Mutational analysis of a nanobody against a Vibrio BspA family protein

Target, from a Vibrio BspA family leucine-rich repeat surface protein: ISAWNMSNAQTVMNMFAGARKFNQNISAWNMSNVNHFGNMFQETLAFNQDISGWDMSSGQNFSGMFQNAYAFNQDISAWNVSSGIYFNNMFKAANAFNQDISSWDVAAAASWYDFNFASSLASENIPAKFR

Starting binder, a 115-residue nanobody (VHH): QVQLQESGGGLVQPGGSLRLSCAASGSISSIISFGWYRQPPGKQREWVATILYDGDTAYADSVKGRFAISRDNAKNTVYLQMNDLKPEDTAVYYCNARSEDENSWGQGTQVTVSS

Co-folded model of the target and the binder:
Amino acid sequence: ISAWNMSNAQTVMNMFAGARKFNQNISAWNMSNVNHFGNMFQETLAFNQDISGWDMSSGQNFSGMFQNAYAFNQDISAWNVSSGIYFNNMFKAANAFNQDISSWDVAAAASWYDFNFASSLASENIPAKFR
Amino acid sequence: QVQLQESGGGLVQPGGSLRLSCAASGSISSIISFGWYRQPPGKQREWVATILYDGDTAYADSVKGRFAISRDNAKNTVYLQMNDLKPEDTAVYYCNARSEDENSWGQGTQVTVSS
Repeated sequence: ISAWNMSNAQTVMNMFAGARKFNQNISAWNMSNVNHFGNMFQETLAFNQDISGWDMSSGQNFSGMFQNAYAFNQDISAWNVSSGIYFNNMFKAANAFNQDISSWDVAAAASWYDFNFASSLASENIPAKFR
Repeated sequence: QVQLQESGGGLVQPGGSLRLSCAASGSISSIISFGWYRQPPGKQREWVATILYDGDTAYADSVKGRFAISRDNAKNTVYLQMNDLKPEDTAVYYCNARSEDENSWGQGTQVTVSS
């Protein structure tokens, strides 16, 4: 599915939710118009492809995007999440994830309940607002 | 609440094997997954392996093919078989039990891999 044209997509909510074996290379997808990423990789136990190059600047809902994404640990510190409003559970139970995302601009965030609960993501590596 | 007690750690030469055990007691029926984590000297704790209640397993890339997680439901015990051990596997290994709203840890067992 790496060749799919995503340039007109506005939502990918639940797209791979529960796909425990999914780990295809989707790094080339154009995500610049996506607003809703909720649960996109929820319970993707194998997914760990490099999506650091995705344009996340239109993203508003990141709730549960990597909830129970056990293997994911790519450096997404450069993502522009400044339009983000919902961050609840984004890395809840993300067993492997421990990248420094403390520099993320989360000024617009309205909620972040359980943002990194039960993950490997340390408190010093999350945005100060969420601590 | 779940109580977890690890055992089986020790000193082993490179290329050797160890089997860690984690005995679980208490409120086990709500547990969704058991896992193993490790904390190498001077580093943060890192994920090693998870076994779900339905038997599916997942492993960190650094241990795939060398480590195997398993569970004996009759004994409420989770195991980590560690083969082809390397010096970088030296760490305190922690058993983890997780429900929807709880995240329980054992005290840890030391594994040291050195010549």

The site lay in the target's loops, with Y70 and N95 at its heart. Binder W47 rested against target Y70, A71, N95 and A96, while binder Y37, T50 and R98 each hydrogen-bonded to target N95. In the binder's CDR2, D54 and D56 formed salt bridges with target R20.

All structures and effects on binding described here were computed, and none was measured in a laboratory. Residues are numbered sequentially along each chain, not by an antibody scheme. Each variant was made by mutating the template, the best binder so far.

1. The binder bearing E100->W fell far below the template in predicted binding. In CDR3, E100 had only grazed target K92, and with tryptophan the binder could not be placed reliably. So slight a contact did not readily explain the loss, although added bulk or the removal of a negative charge near lysine may have contributed.

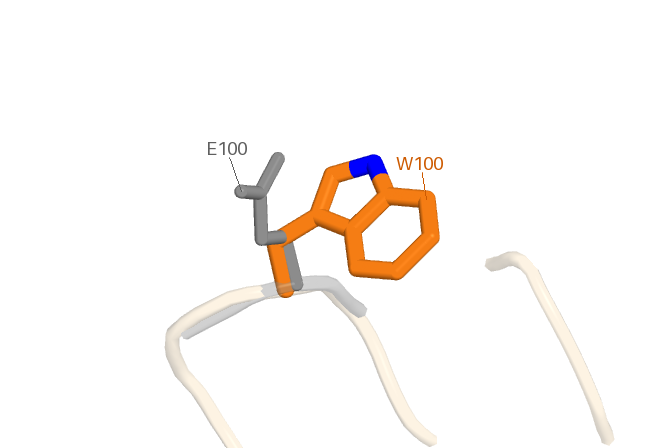
E100->W is overlaid on the template's pose, with the old side chain gray, the new one orange and no target residue (blue in other close-ups) near enough to draw. Dashes in these pictures mark polar contacts in a single prediction; some don't hold up in repeat predictions, and the text doesn't count them.

2. With T50->R, the binder was predicted to bind far less avidly. This CDR2 threonine had lain against target Y70 and hydrogen-bonded to target N95. The variant gave no dependable complex, suggesting that a long, charged side chain did not fit where a small polar one had served.

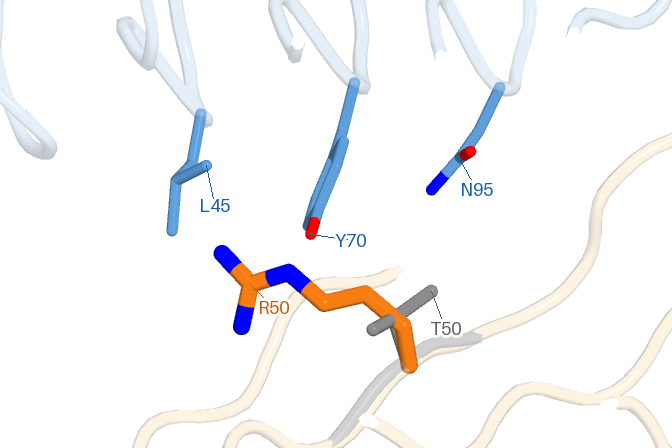
T50->R is overlaid on the template's pose beside target L45, Y70 and N95.

3. Against the template, D54->S was expected to lose heavily on binding. Binder D54 had formed a salt bridge with target R20, and the variant's position on the target was uncertain. Serine is polar but uncharged, so the missing attraction to arginine was a plausible cause.

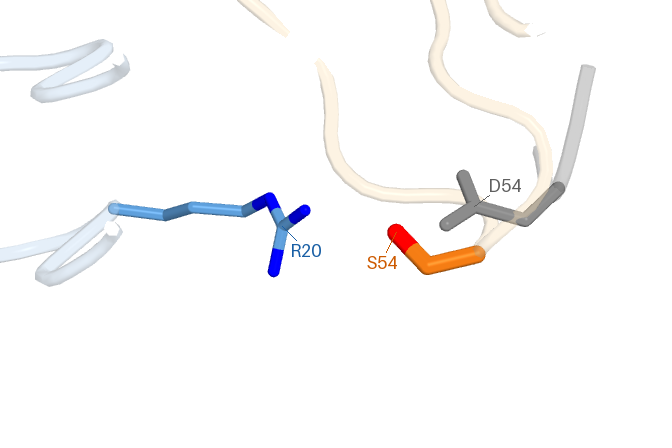
D54->S is shown with target R20.

4. The CDR2 pair L52->Y and D56->E was predicted to be strongly affinity-reducing. L52 had contacted target R20 and Y70, and D56 had paired with the same arginine. No trustworthy arrangement emerged for the variant. Because glutamate preserved the charge, its extra length or the bulk of tyrosine may have been responsible, but the two could not be separated.

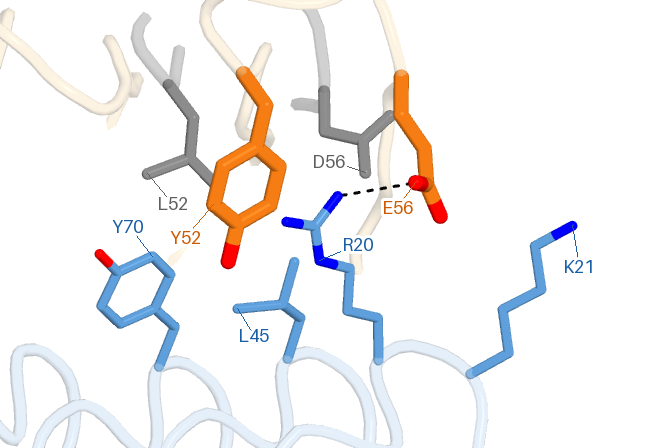
L52->Y and D56->E are shown with target R20, K21, L45 and Y70.

5. With R98->Y, the modelled binder held the target far less firmly. From CDR3, R98 had leaned on target A93 and A118 and hydrogen-bonded to target N95 and the backbone of A118. The variant had no well-defined binding mode. A rigid phenol probably could not replace the flexible reach and multiple hydrogen-bond donors of arginine.

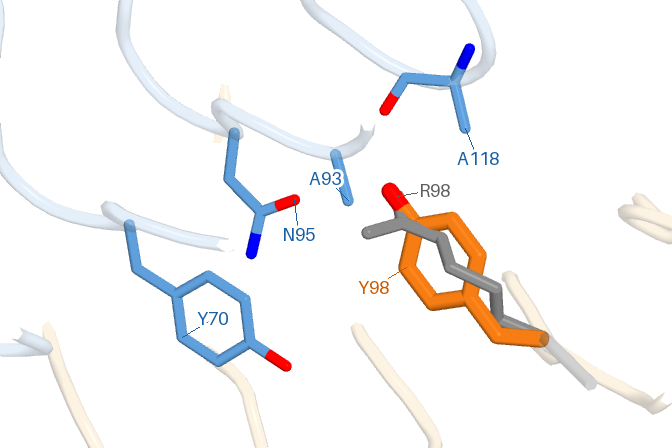
R98->Y is overlaid on the template's pose beside target Y70, A93, N95 and A118.

6. Together, D54->T and A58->V in CDR2 were expected to lower affinity sharply. The first removed a carboxylate that had paired with target R20, and the second enlarged a residue that had just brushed target L45 and Y70. The complex could not be modelled with confidence, and either lost charge or crowding might have been the reason.

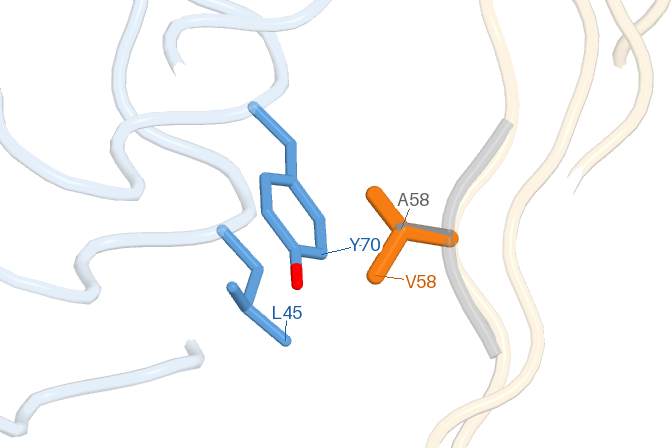
A58->V is overlaid on the template's pose beside target L45 and Y70.

7. The binder bearing D101->R outperformed the template in predicted binding. This CDR3 position made only marginal contact with target F117 before and after, so the contacts did not explain the gain. The reversed charge may have suited the surrounding surface better. The variant became the template.

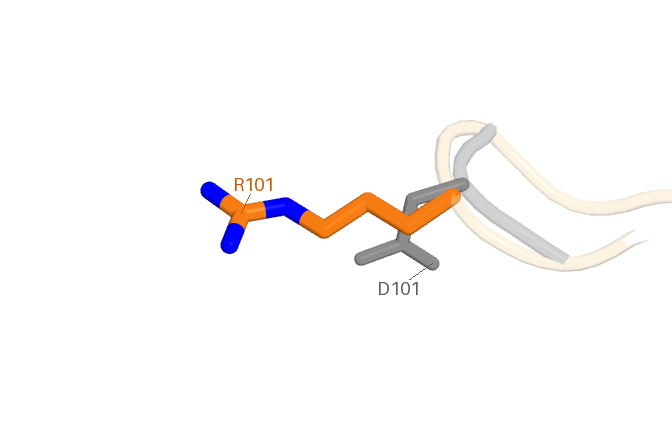
D101->R is shown with no target residue near enough to draw.

8. With S33->I and A58->D, the binder was expected to bind much less avidly. S33 in CDR1 had lightly touched target Y70, as A58 had target L45 and Y70, and the variant could not be positioned reliably. A branched hydrocarbon may have crowded the tyrosine, or a carboxylate may have been costly beside leucine. Neither mutation was tested alone.

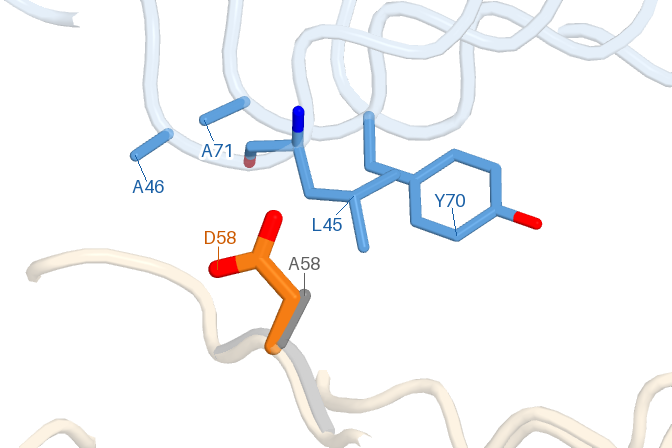
A58->D is overlaid on the template's pose beside target L45, A46, Y70 and A71.

9. Against the template, D54->Q lost on predicted binding. The salt bridge with target R20 gave way to a glancing contact. Glutamine, like the serine and threonine tried earlier, can form hydrogen bonds but carries no charge, which supported the inference that binder position 54 needed a negative charge.

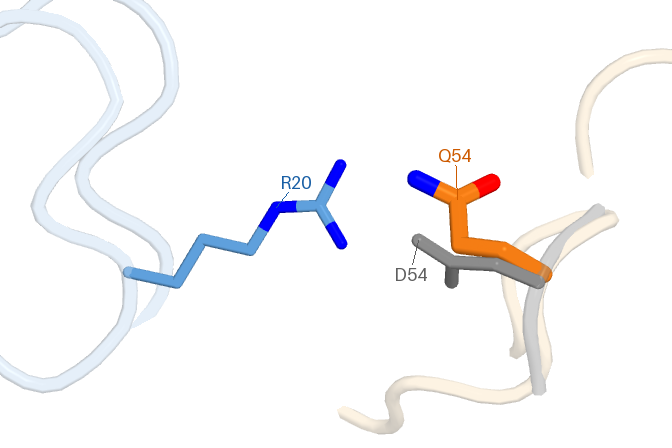
D54->Q is shown with target R20.

10. The mutation S33->D was predicted to be affinity-enhancing. Where serine had scarcely reached target Y70, aspartate formed a hydrogen bond with it. A carboxylate is a good acceptor for a tyrosine hydroxyl, and this apparently outweighed the loss of packing between binder Y37 and target N95. D33 joined R101 in the template.

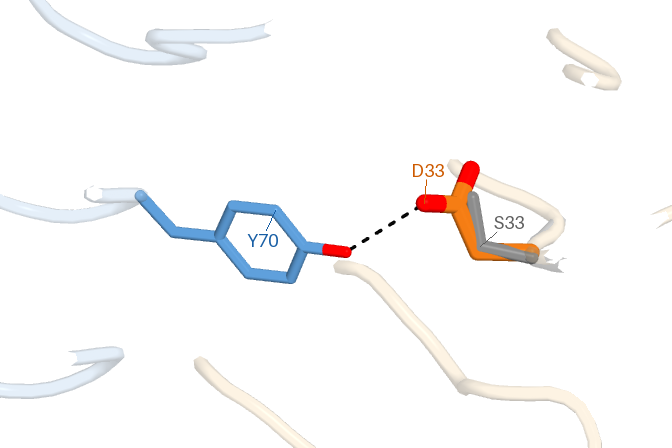
S33->D is shown with target Y70.

11. With A58->F and R98->M, the modelled binder held the target much less firmly. In the template, A58 now rested on target L45, while R98 contacted target A93 and hydrogen-bonded to target N95 and the A118 backbone. No reliable complex was obtained. A methionine side chain could not supply those bonds and phenylalanine may have been too large, but their shares in the loss were unknown.

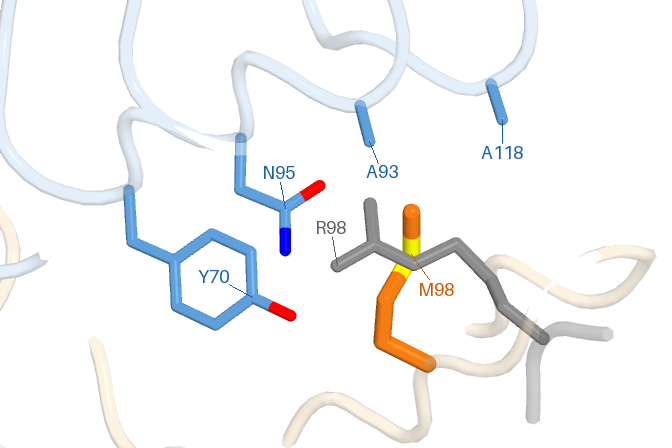
R98->M is shown with target Y70, A93, N95 and A118.

12. L52->M was expected to leave affinity about the same. Leucine had lain against target L45 and Y70 in this template, and methionine kept both contacts while also reaching target R20 and E43. Either hydrophobic side chain seemed adequate, and the wider contact brought no evident benefit. The template kept L52.

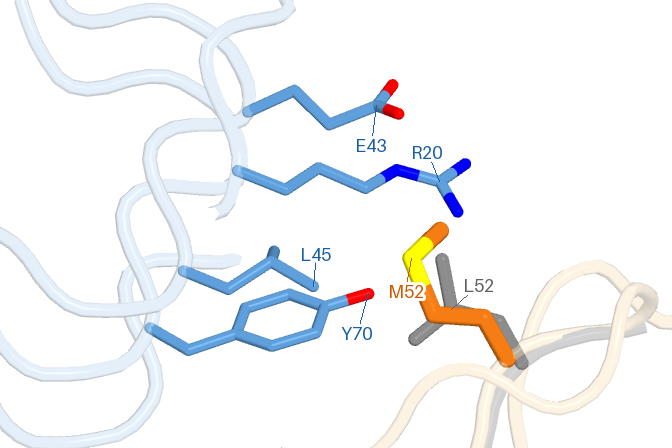
L52->M is shown with target R20, E43, L45 and Y70.

13. The binder bearing I32->R and T50->S was predicted to outperform the template. I32 in CDR1 had made no consistent contact, whereas arginine formed a salt bridge with target E43 and a hydrogen bond with target N68. S50 retained threonine's packing against target Y70 and its hydrogen bond to target N95. The new polar contacts offered a plausible explanation, although no variant isolated either mutation. Both were carried forward.

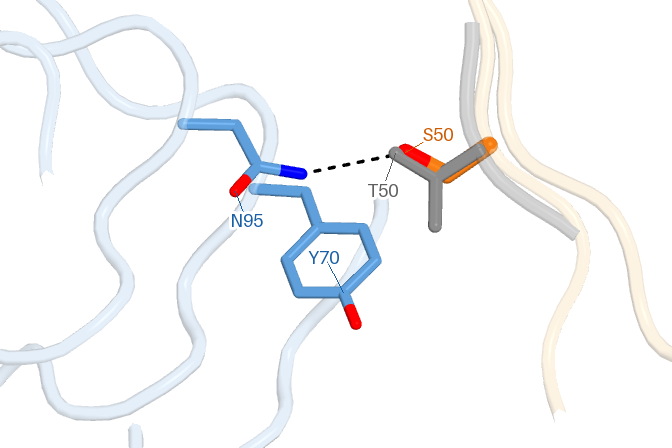
T50->S is shown with target Y70 and N95.

14. Against the new template, R98->V was expected to lose on binding. Arginine had hydrogen-bonded to target Y70, N95 and the A118 backbone while lying against target A93 and A118. Valine kept only the packing against A118. Binder N103 gained a contact with target F117, which apparently did not make up for what the short, nonpolar side chain had lost.

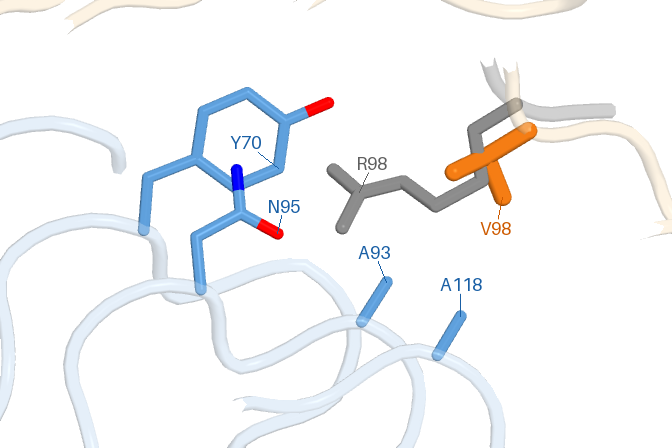
R98->V is shown with target Y70, A93, N95 and A118.

15. The pair R98->A and E100->T was computed to be strongly affinity-reducing. Alanine made no lasting target contact. E100, which by now formed a salt bridge with target K92, gave way to a threonine that merely skimmed target F117. Binder R32 also lost its bond to target N68, and binder N103 its packing against target A118. New contacts, from binder A58 to target Y70 and binder D61 to target N48, did not compensate. Removing both charged side chains probably loosened CDR3, though their separate effects were unresolved.

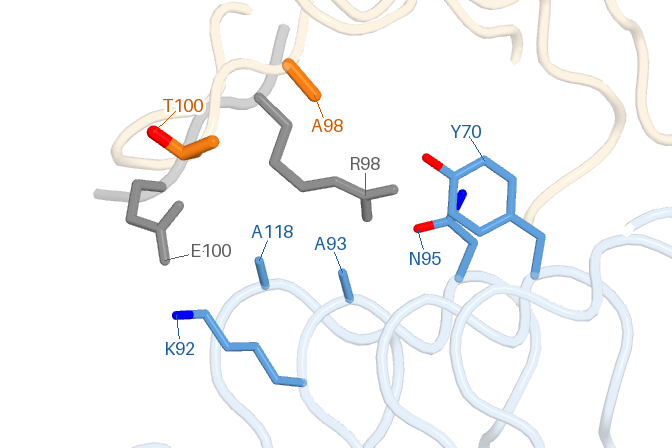
R98->A and E100->T are shown with target Y70, K92, A93, N95 and A118.

16. With N103->S, the modelled binder held the target about as firmly as before. This CDR3 asparagine had rested on target A118, whereas the smaller serine only grazed target F117 and A118. That packing therefore seemed to contribute little. The template kept N103.

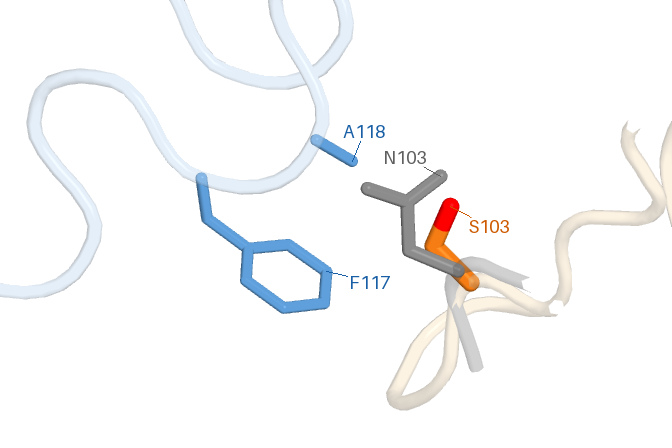
N103->S is shown with target F117 and A118.

17. Together, S50->Q and R98->L were expected to lower affinity greatly. Glutamine preserved the contact with target Y70 and the hydrogen bond to target N95. Leucine retained only packing against target A118, and binder R32 lost its bond to target N68. The contacts pointed toward the missing arginine, but a cost from the larger residue at position 50 could not be excluded.

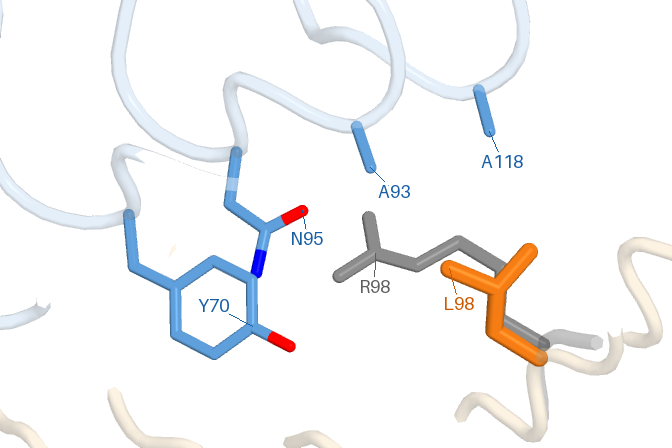
R98->L is shown with target Y70, A93, N95 and A118.

18. The binder bearing R98->I fell far short of the template in predicted binding. Isoleucine lay against target A118 but made none of arginine's hydrogen bonds, and the bond from binder R32 to target N68 again disappeared. This single mutation strengthened the inference that hydrophobic contact alone was insufficient at position 98.

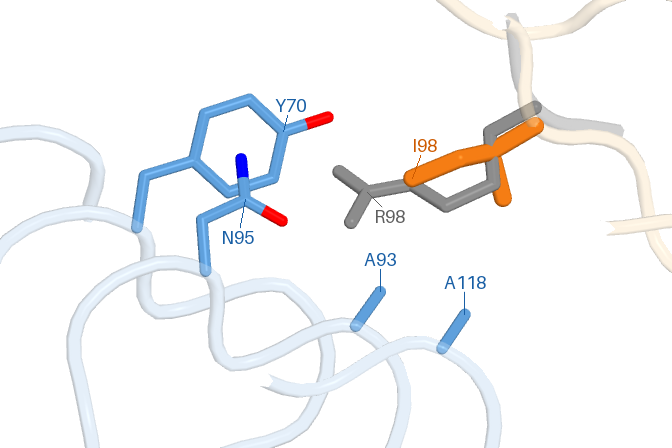
R98->I is shown with target Y70, A93, N95 and A118.

The best design was variant 13, which carried I32->R, S33->D, T50->S and D101->R. Its interface was modelled with confidence, and its predicted binding was far better than that of the starting nanobody. In this complex, binder R101 formed a salt bridge with target D114, a possible reason for its earlier benefit, although it also lay near the like charge of target K92.

Final binder: QVQLQESGGGLVQPGGSLRLSCAASGSISSIRDFGWYRQPPGKQREWVASILYDGDTAYADSVKGRFAISRDNAKNTVYLQMNDLKPEDTAVYYCNARSERENSWGQGTQVTVSS

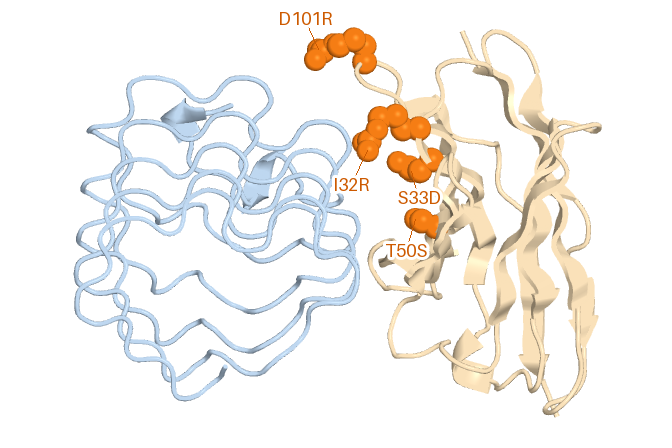
The final complex is shown with the target pale blue, the binder pale orange and the side chains that differ from the start as orange spheres.

The predictions favored a binder that surrounded target Y70 and N95 with hydrogen-bonding partners: arginine at position 98, aspartate at 33 and a small hydroxyl side chain at 50. Binder framework residues Y37 and W47 shared this patch and Q44 bonded to target N98, but none of these was varied. Around this center, the favored design matched charges, with binder D54 and D56 facing target R20, binder R32 facing target E43, binder E100 facing target K92 and binder R101 facing target D114. Binder position 52 accepted leucine or methionine, and position 103 asparagine or serine.

The predictions disfavored replacing binder R98 with an aromatic or aliphatic residue, neutralizing D54, and placing arginine at 50 or tryptophan at 100. Alanine was also the safer choice at binder position 58, although larger residues there were tried only alongside other mutations.